The target is a sensor kinase/response regulator fusion protein from Caballeronia, possibly just one domain of it.

Target sequence: MASVLLVDDDMGWLGSLGVAIAAEGYIVRTATDGEHALSLAKAAPPDVVVTDCAMPGLNGVGLIRVMLSEPKLAHIPVILISDSRRRPSVPCACFMSKPFPVLALLRQLKVVQRRRRAGKYSVLRAVATHFLRVR

Starting design, an 81-residue minibinder: MSAEEELRAAFREVLELPFSTGRSLARSVLEKLEKLFRKIESRGGISPEDRREARRFFSRMVRLYSPFLPERERRRYRRYL

Folding the sequences together gives this model.
Amino acid sequence: MASVLLVDDDMGWLGSLGVAIAAEGYIVRTATDGEHALSLAKAAPPDVVVTDCAMPGLNGVGLIRVMLSEPKLAHIPVILISDSRRRPSVPCACFMSKPFPVLALLRQLKVVQRRRRAGKYSVLRAVATHFLRVR
Amino acid sequence: MSAEEELRAAFREVLELPFSTGRSLARSVLEKLEKLFRKIESRGGISPEDRREARRFFSRMVRLYSPFLPERERRRYRRYL
């Protein structure tokens, strides 16, 4: 049973999304900021992280960067959610702008999970793509 | 198709709509499901087991989503808990 770490400072959004994700058979853990999310991920690495981009303290971009620097977390795919249509310059498995259909997020979770199980997710490809674009 | 399956299909229809807030998602889920559930309750020829399963599913959805609604709106759903 795959685990999802859901990170957002909006408690209502966390709750409502969490219910929908759990209904698909995922184990869901929630965090309201990036530092709490990082602590939970270090204690028990999730299969997928879904994080809001804008959060007080350690934000979604910062969380991704710290995860990339941690050997146990560097291979975990991250789905990044944002109120902005502008994509941040960090590697992520998927970027979704609000508003979005919850079913679209659920489909992306299935895609990301299938790629991870098949060994087709590559943090190295995401980093290489990011490095080329940022230069 | 069972009454529970009808409710699950209606829930999926809501998940196809775009949302930005948990409150608006919860509101849409419960409004859609309550409307359908009331039609199911008034339906003749439904087996007691099918009726029980549909009610159990709807009550579960009320428990899961109603906490994200304002108190005025939550009161509407208390009779299903």
């Amino acid at each position: 049973m795959a685990s999802v770490l859901l990170v957002d400072d909006d408690m209502g959004w966390l709750g409502s999304l969490g219910v929908a994700i759990a209904a698909e058979g995922y184990i869901v853990r929630t965090a309201t900021d990036g530092e709490h999310a990082l602590s939970l991920a270090k204690a028990a690495p999730p299969d997928v992280v879904v994080t809001d981009c804008a959060m007080p303290g350690l934000n979604g971009v910062g969380l991704i960067r710290v995860m990339l620097s941690e050997p146990k977390l560097a291979h975990i795919p991250v789905i990044l959610i944002s109120d902005s249509r502008r994509r941040p310059s960090v590697p992520c498995a998927c970027f979704m702008s609000k508003p979005f259909p919850v079913l679209a997020l659920l489909r992306q979770l299935k895609v990301v999970q299938r790629r991870r199980r098949a060994g087709k997710y590559s943090v190295l490809r995401a980093v290489a793509t990011h490095f080329l674009r940022v230069r | 198709m069972s009454a529970e399956e009808e409710l699950r299909a209606a829930f999926r229809e809501v998940l196809e709509l775009p949302f930005s807030t948990g409150r608006s998602l919860a509101r849409s889920v419960l409004e859609k499901l309550e409307k359908l559930f009331r039609k199911i309750e008034s339906r003749g020829g439904i087996s007691p087991e099918d009726r029980r399963e549909a009610r159990r599913f709807f009550s579960r959805m009320v428990r899961l989503y109603s906490p994200f609604l304002p108190e005025r709106e939550r009161r509407r759903y208390r009779r299903y808990l």

The site on the target is largely hydrophobic. One side is a helix running through Trp13, Ser16, Val19, Ala20 and Glu24; the other is the Pro99 to Pro101 loop and the helix that follows at Val102 and Leu103. Structures and effects on binding are all computational predictions, not measurements. Each step edits the best design so far.

## Step 1: Pro18

Proline 18 to leucine replaces a binder loop residue that rests on target Pro99 and Phe100. Taken alone, the variant is predicted to bind far less tightly than the starting design. It cannot be placed reliably on the target, possibly because the loop needs proline's rigid ring to hold its shape.

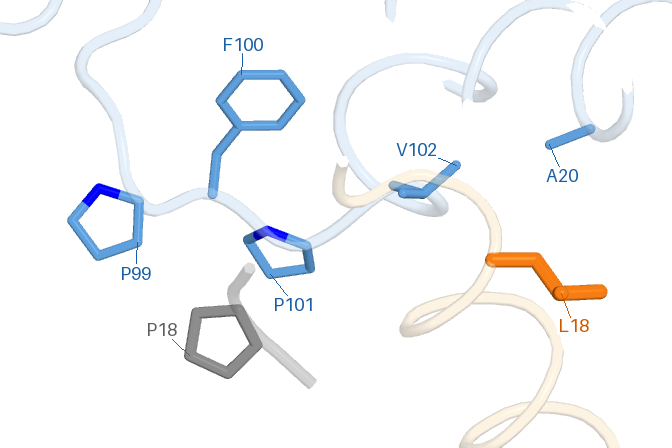
Proline 18 to leucine is overlaid on the earlier pose near target Pro99 and Phe100, with the old side chain gray, the new one orange and target residues blue. Here and below, any dashes link polar atoms that lie close in one sampled model; a bond that most other predictions lack is treated as absent in the text.

## Step 2: Leu15

Leucine 15 to valine shortens a binder residue that meets target Val102 and Leu103 through both packing and backbone hydrogen bonds. Should the binder carry this edit, its affinity is expected to fall sharply. No dependable complex emerges. Valine's shorter reach and branching next to the backbone may spoil the fit.

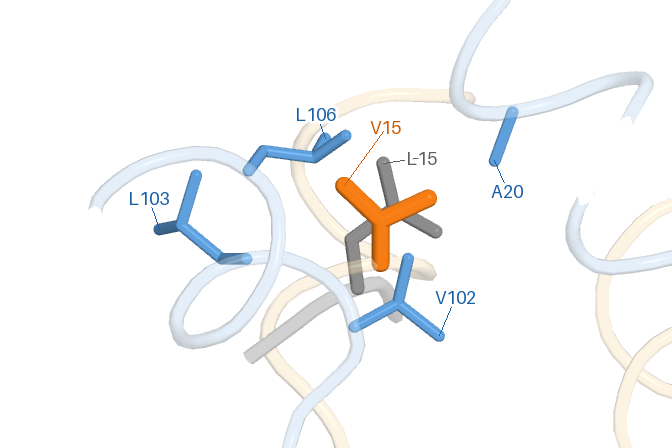
Leucine 15 to valine is shown with target Ala20, Val102, Leu103 and Leu106.

## Step 3: Phe19

Phenylalanine 19 to proline alters a binder loop residue that lies against target Trp13 and shares a backbone hydrogen bond with target Phe100. Predicted affinity, set against the best design so far, comes out far behind. The pose is uncertain. Proline lacks an aromatic ring and a backbone NH, and may also bend the loop.

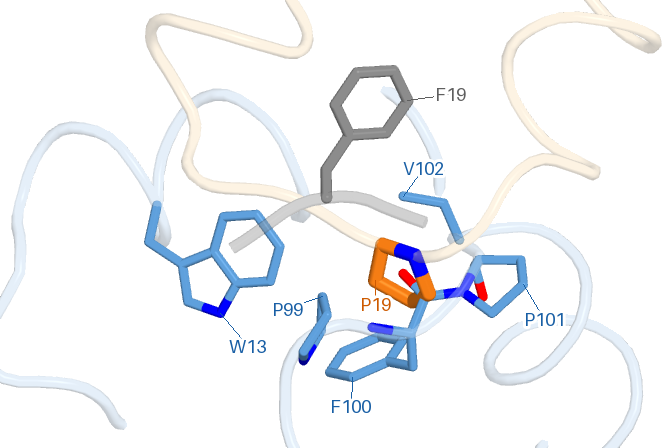
Phenylalanine 19 to proline is overlaid on the earlier pose near target Trp13 and Phe100.

## Step 4: Leu17

Leucine 17 to lysine changes a binder loop residue that only grazes target Phe100, Pro101 and Val102. The edit is predicted to favor binding and is carried forward. Lysine grazes the same residues, so its contacts do not explain the gain. A charged side chain may simply suit this peripheral position better.

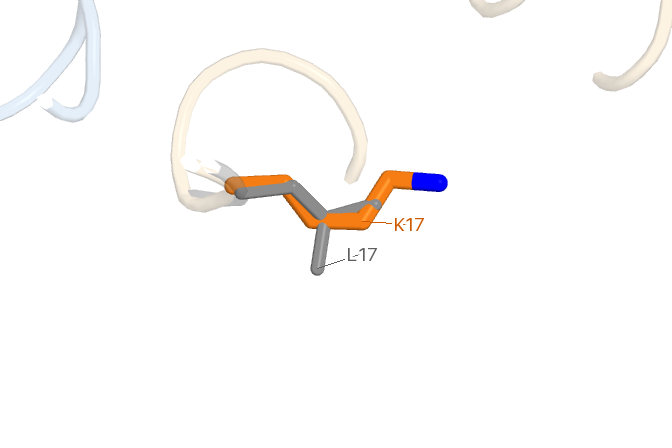
Leucine 17 to lysine is shown with no target residue near enough to draw.

## Step 5: Ser2, Glu16 and Phe19

The edits are serine 2 to threonine, glutamate 16 to serine and phenylalanine 19 to histidine. Binder Ser2 has no lasting target contact, Glu16 leans on target Leu103, and Phe19 meets target Trp13 and Phe100. As modelled, this variant may well bind about as tightly as the best design so far, which stays in place.

Thr2 remains uninvolved, and the new serine brushes target Pro101 and Leu103. His19 keeps the backbone bond but loses the Trp13 packing. Elsewhere, packing on target Ala20 and a hydrogen bond to target Ser16 disappear. Histidine's flat ring may be a passable substitute for phenylalanine, though the other edits could mask a cost.

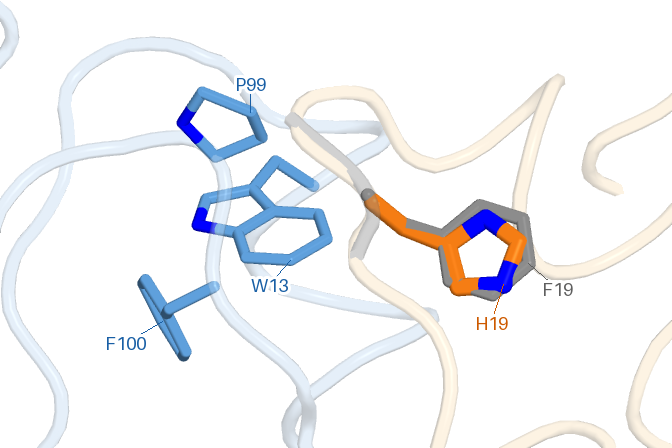
Phenylalanine 19 to histidine is shown near target Trp13 and Phe100, with the old binder overlaid on the new pose.

## Step 6: Phe19, Gly22 and Leu25

This step combines phenylalanine 19 to methionine, glycine 22 to alanine and leucine 25 to glycine. Binder Phe19 lies on target Trp13, Gly22's backbone hydrogen-bonds to target Ser16, and Leu25 contacts target Ser16 and Val102. Should the binder carry all three, its predicted affinity drops steeply. Its placement is unreliable; lost packing and crowding at position 22 are both plausible causes.

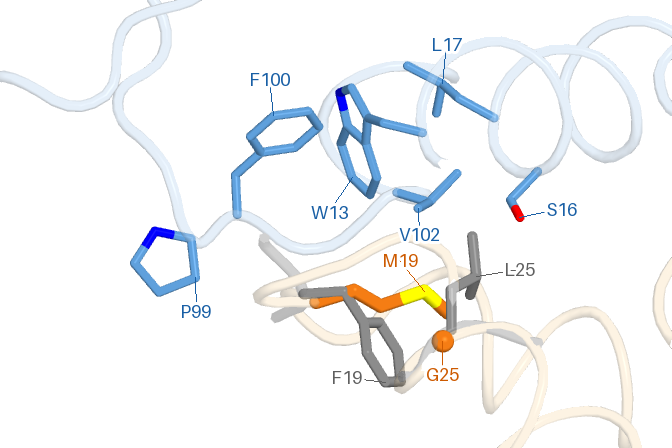
Phenylalanine 19 to methionine and leucine 25 to glycine are overlaid on the earlier pose near target Trp13, Ser16 and Val102.

## Step 7: Pro18

Proline 18 to glycine removes the binder ring that sits on target Pro99 and Phe100. Computed affinity comes out far behind the best design so far, with no trustworthy pose. Since both leucine and glycine fare poorly, proline's particular shape and stiffness probably matter.

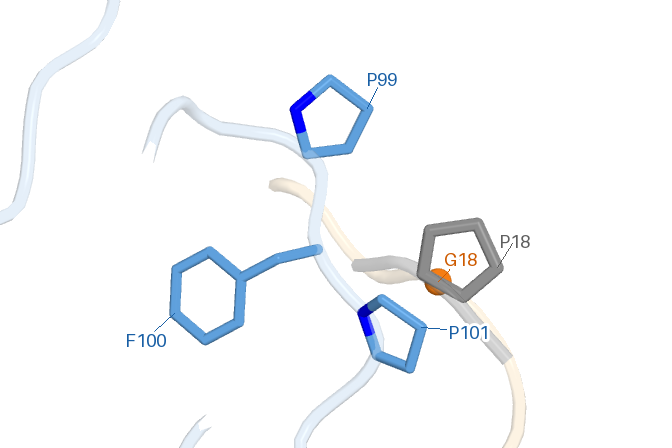
Proline 18 to glycine is shown with target Pro99, Phe100 and Pro101.

## Step 8: Leu15, Leu25 and Phe68

The edits are leucine 15 to tryptophan, leucine 25 to isoleucine and phenylalanine 68 to tyrosine. Binder Leu15 contacts target Ala20, Val102 and Leu103; Leu25 meets target Ser16 and Val102; Phe68 covers target Gly12, Gly15 and Ser16. Together the edits strongly disfavor predicted binding, and the new contacts are unresolved. Tryptophan may be too bulky, but its effect is not isolated.

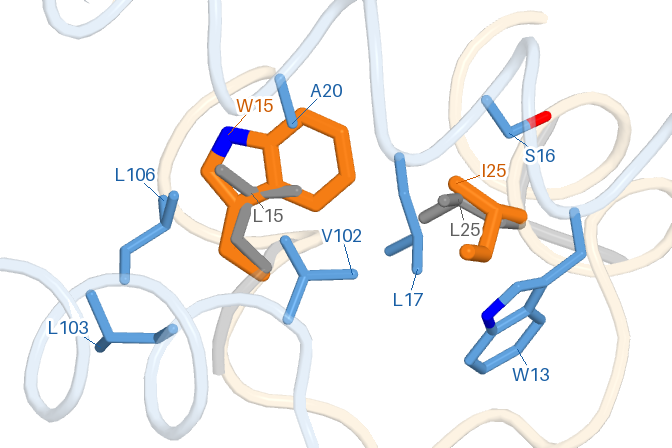
Leucine 15 to tryptophan and leucine 25 to isoleucine are shown near target Ser16, Ala20, Val102 and Leu103.

## Step 9: Leu15, Ser20 and Gly22

Leucine 15 to isoleucine comes with serine 20 to phenylalanine and glycine 22 to arginine. Binder Leu15 holds target Val102 and Leu103, Ser20 rests on target Lys98 and Pro99, and Gly22 bonds to target Ser16. The variant is expected to bind far less tightly than the best design so far. It has no clear pose, perhaps because large side chains now occupy two small residues' places.

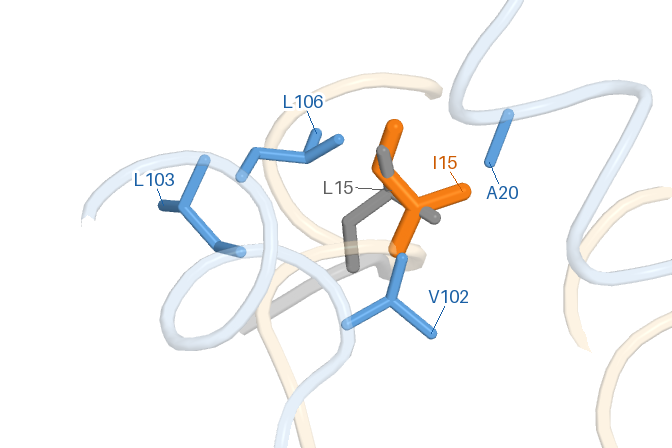
Leucine 15 to isoleucine is overlaid on the earlier pose near target Ala20, Val102 and Leu103.

## Step 10: Leu15, Leu25 and Tyr65

Here leucine 15 to isoleucine joins leucine 25 to arginine and tyrosine 65 to threonine. Both binder leucines touch target Val102, while Tyr65 lies against target Ser16 and Val19 and hydrogen-bonds to that serine's backbone. With these edits, affinity is predicted to fall a long way, and no reliable complex results. Burying arginine's charge or losing the aromatic ring could be responsible, as could reshaping position 15.

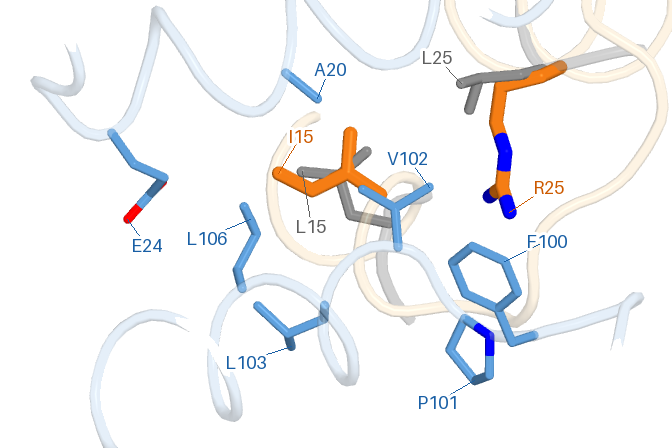
Leucine 15 to isoleucine and leucine 25 to arginine are overlaid on the earlier pose near target Ala20, Val102 and Leu103.

## Step 11: Arg12, Pro18 and Ser20

The edits are arginine 12 to proline, proline 18 to alanine and serine 20 to asparagine. Binder Arg12 forms a salt bridge with target Glu24, though it also lies near the like-charged target Lys110; Pro18 and Ser20 both meet target Pro99. Modelled affinity trails the best design so far by a wide margin, and the pose is doubtful. Proline may disrupt the first helix besides removing the salt bridge, and the loop again loses Pro18.

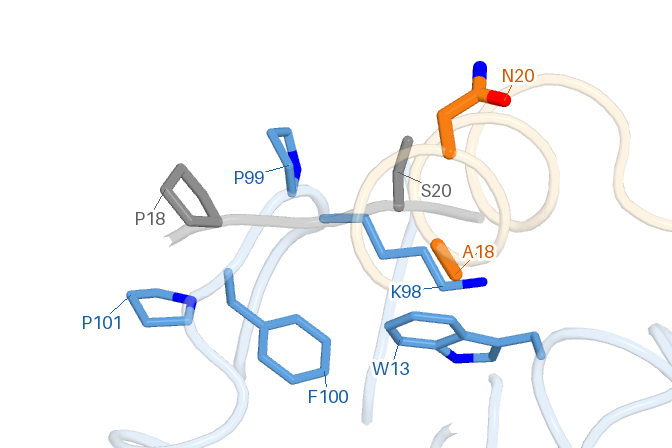
Proline 18 to alanine and serine 20 to asparagine are overlaid on the earlier pose near target Lys98, Pro99 and Phe100.

## Step 12: Phe19

Phenylalanine 19 to leucine replaces the binder ring beside target Trp13 with an aliphatic group. The edit is computed to disfavor binding heavily, leaving no credible placement. Leucine is hydrophobic and can still make backbone hydrogen bonds, so the missing feature is probably a flat aromatic ring, which histidine retains.

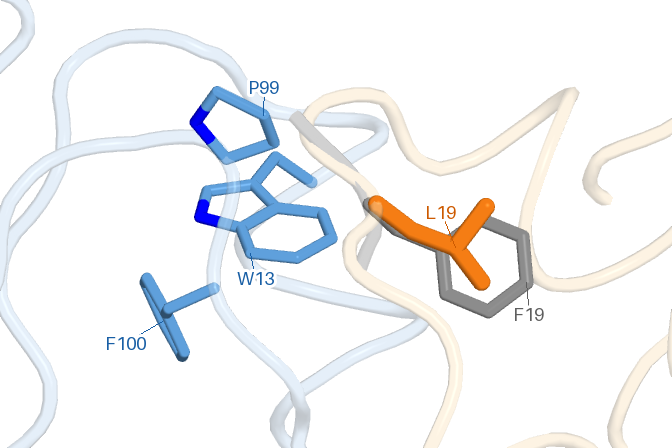
Phenylalanine 19 to leucine is shown with target Trp13, Pro99 and Phe100.

## Step 13: Glu16, Thr21 and Tyr65

This step makes glutamate 16 to serine, threonine 21 to serine and tyrosine 65 to phenylalanine. Binder Glu16 leans on target Leu103, Thr21 skims target Trp13, and Tyr65 contacts target Val19 and hydrogen-bonds to target Ser16. The variant is predicted to bind more tightly than the best design so far, and all three edits are kept.

Both new serines make only glancing contact. Phe65 sits on target Val19 and Ala20, while binder Phe11 gains target Ala23 and Phe68 gains target Val19. The hydrogen bonds from positions 22 and 65 go, as does some packing by Leu15 and Phe68. A fully nonpolar ring may suit this patch better, although the serines could contribute.

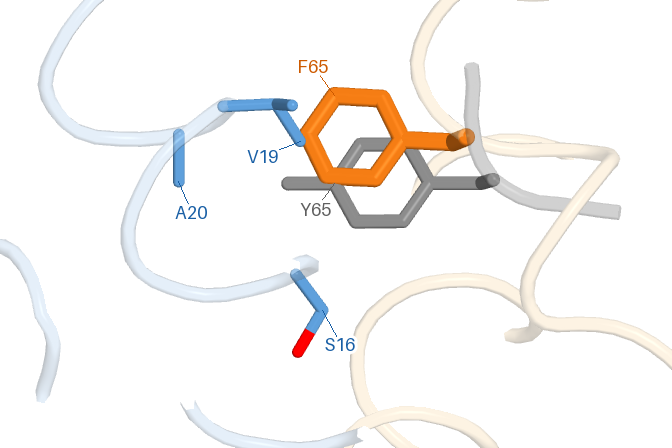
Tyrosine 65 to phenylalanine is shown with target Ser16, Val19 and Ala20.

## Step 14: Gly22, Arg60 and Phe65

The edits are glycine 22 to glutamate, arginine 60 to valine and phenylalanine 65 to tyrosine. Binder Gly22 lightly touches target Gly12, Trp13 and Ser16; Arg60 grazes target Ala23; Phe65 covers target Val19 and Ala20. Should the binder carry these edits, its expected affinity plunges. Its position on the target is uncertain. Earlier designs accommodate Tyr65, so suspicion falls more on the other edits, especially glutamate in glycine's small space.

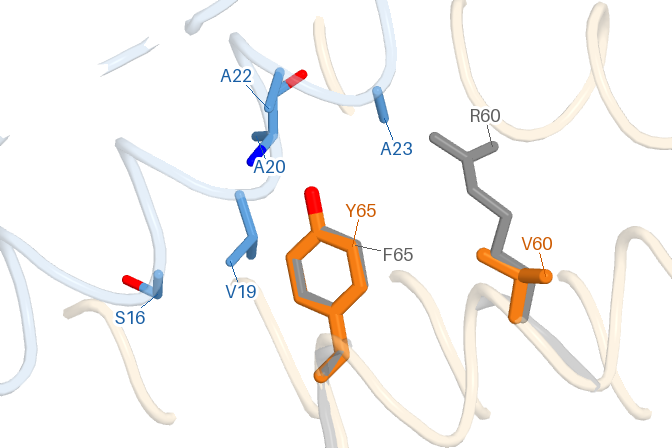
Phenylalanine 65 to tyrosine and arginine 60 to valine are overlaid on the earlier pose near target Val19, Ala20 and Ala23.

## Step 15: Ser16, Arg60 and Phe68

The binder takes serine 16 to tryptophan, arginine 60 to tyrosine and phenylalanine 68 to asparagine. Its Ser16 brushes target Pro101 and Leu103, Arg60 skims target Ala23, and Phe68 lies across target Gly15, Ser16 and Val19. Predicted affinity comes out far behind the best design so far, without a dependable pose. Asparagine may cover the target helix poorly, or the new bulky rings may interfere.

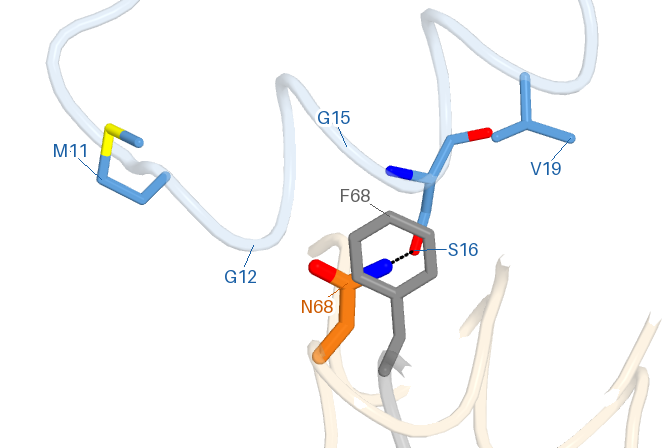
Phenylalanine 68 to asparagine is shown near target Gly15, Ser16 and Val19.

## Step 16: Arg23, Ser42 and Leu64

The edits are arginine 23 to glutamate, serine 42 to arginine and leucine 64 to glycine. Of these binder residues, only Leu64 has a consistent contact, with target Val19. The combination strongly favors predicted binding and is carried forward.

Glu23 and Arg42 make no lasting contact, and Gly64 hardly reaches Val19. Binder Gly22 regains its bond to target Ser16, Leu25 gains target Trp13, and Met61 gains target Ala23. Phe19 loses its backbone bond to target Phe100, Ser20 its packing on target Pro99, and Phe68 its packing on target Val19. Removing leucine's bulk may let the binder settle differently, but the charge changes may also matter.

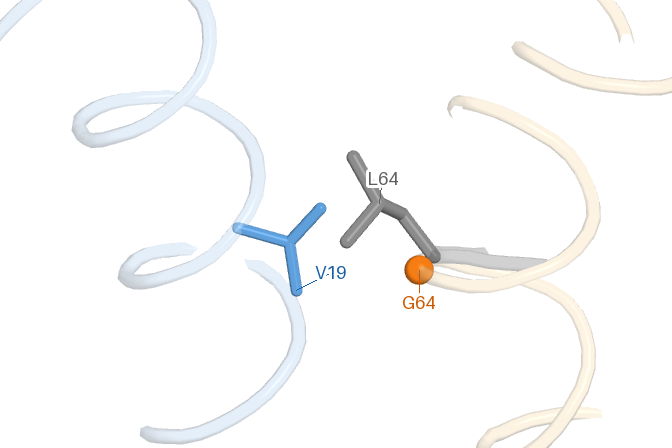
Leucine 64 to glycine is shown with target Val19.

## Step 17: Gly22

Glycine 22 to tyrosine adds a large ring where the binder backbone hydrogen-bonds to target Ser16. Taken alone, the variant is modelled as binding much less tightly than the best design so far. No convincing pose appears. Such a close approach probably leaves little room for a side chain, consistent with the alanine, arginine and glutamate variants.

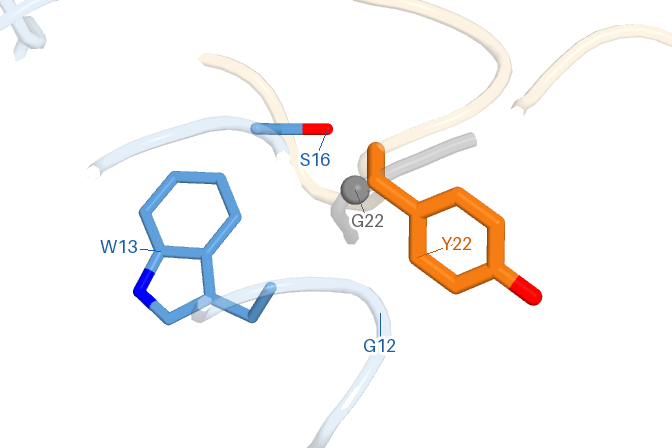
Glycine 22 to tyrosine is shown with target Gly12, Trp13 and Ser16.

## Step 18: Gly22, Gly64 and Phe68

This step combines glycine 22 to glutamine, glycine 64 to tryptophan and phenylalanine 68 to histidine. Binder Gly22 bonds to target Ser16, Gly64 grazes target Val19, and Phe68 rests on target Gly15 and Ser16. Should the binder carry all three, its computed affinity falls sharply. The new contacts cannot be read reliably, but filling both glycine positions may push the binder off the target helix.

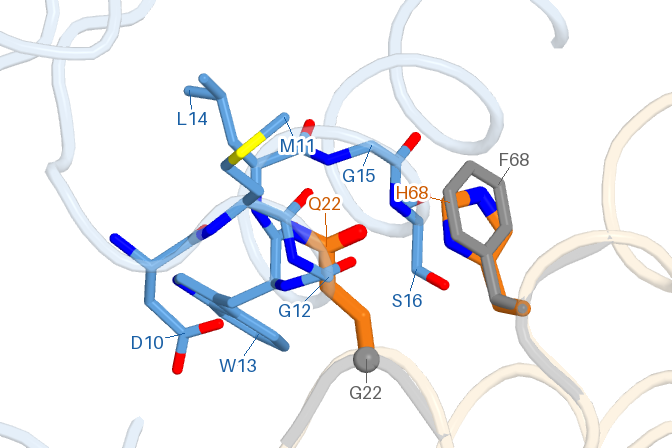
Glycine 22 to glutamine and phenylalanine 68 to histidine are overlaid on the earlier pose near target Gly12, Trp13, Gly15 and Ser16.

## The resulting design

The best design overall carries the edits of steps 4, 13 and 16, which give it Ser16, Lys17, Ser21, Glu23, Arg42, Gly64 and Phe65. Its interface is modelled with confidence, and its predicted binding is far better than the starting design's.

Final sequence: MSAEEELRAAFREVLSKPFSSGESLARSVLEKLEKLFRKIERRGGISPEDRREARRFFSRMVRGFSPFLPERERRRYRRYL

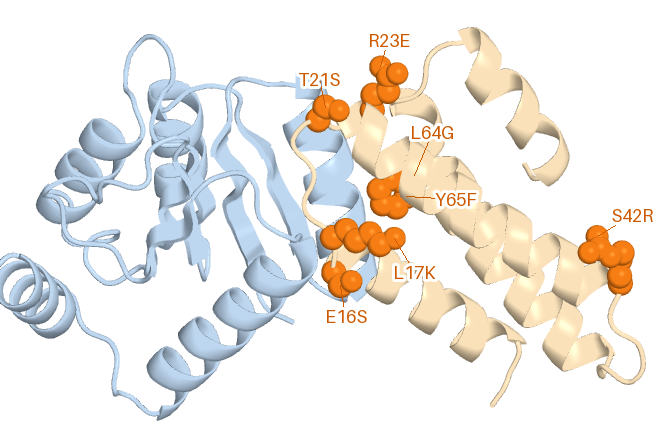
The whole final complex is shown with the target pale blue, the binder pale orange and side chains that differ from the start as orange spheres.

The predictions favor a binder that keeps leucine at 15 against target Val102 and Leu103, proline at 18 on the target's Pro99 to Pro101 loop, an aromatic ring at 19 beside target Trp13, and glycine at 22 next to target Ser16. Single edits support each of these choices.

Along the target helix, the favored design places hydrophobic Phe11, Leu25, Met61, Phe65 and Phe68, pairs Arg12 with target Glu24, and keeps position 64 small. These preferences are less certain, since they rest on modelled contacts and combined edits.

The predictions argue against adding a side chain at 22, replacing Pro18 or losing the aromatic ring at 19, and even a mild swap such as valine at 15 is costly. They favor leaving that core intact and adjusting its surroundings, where binder positions 16, 17, 21, 23 and 42 accept polar or charged residues.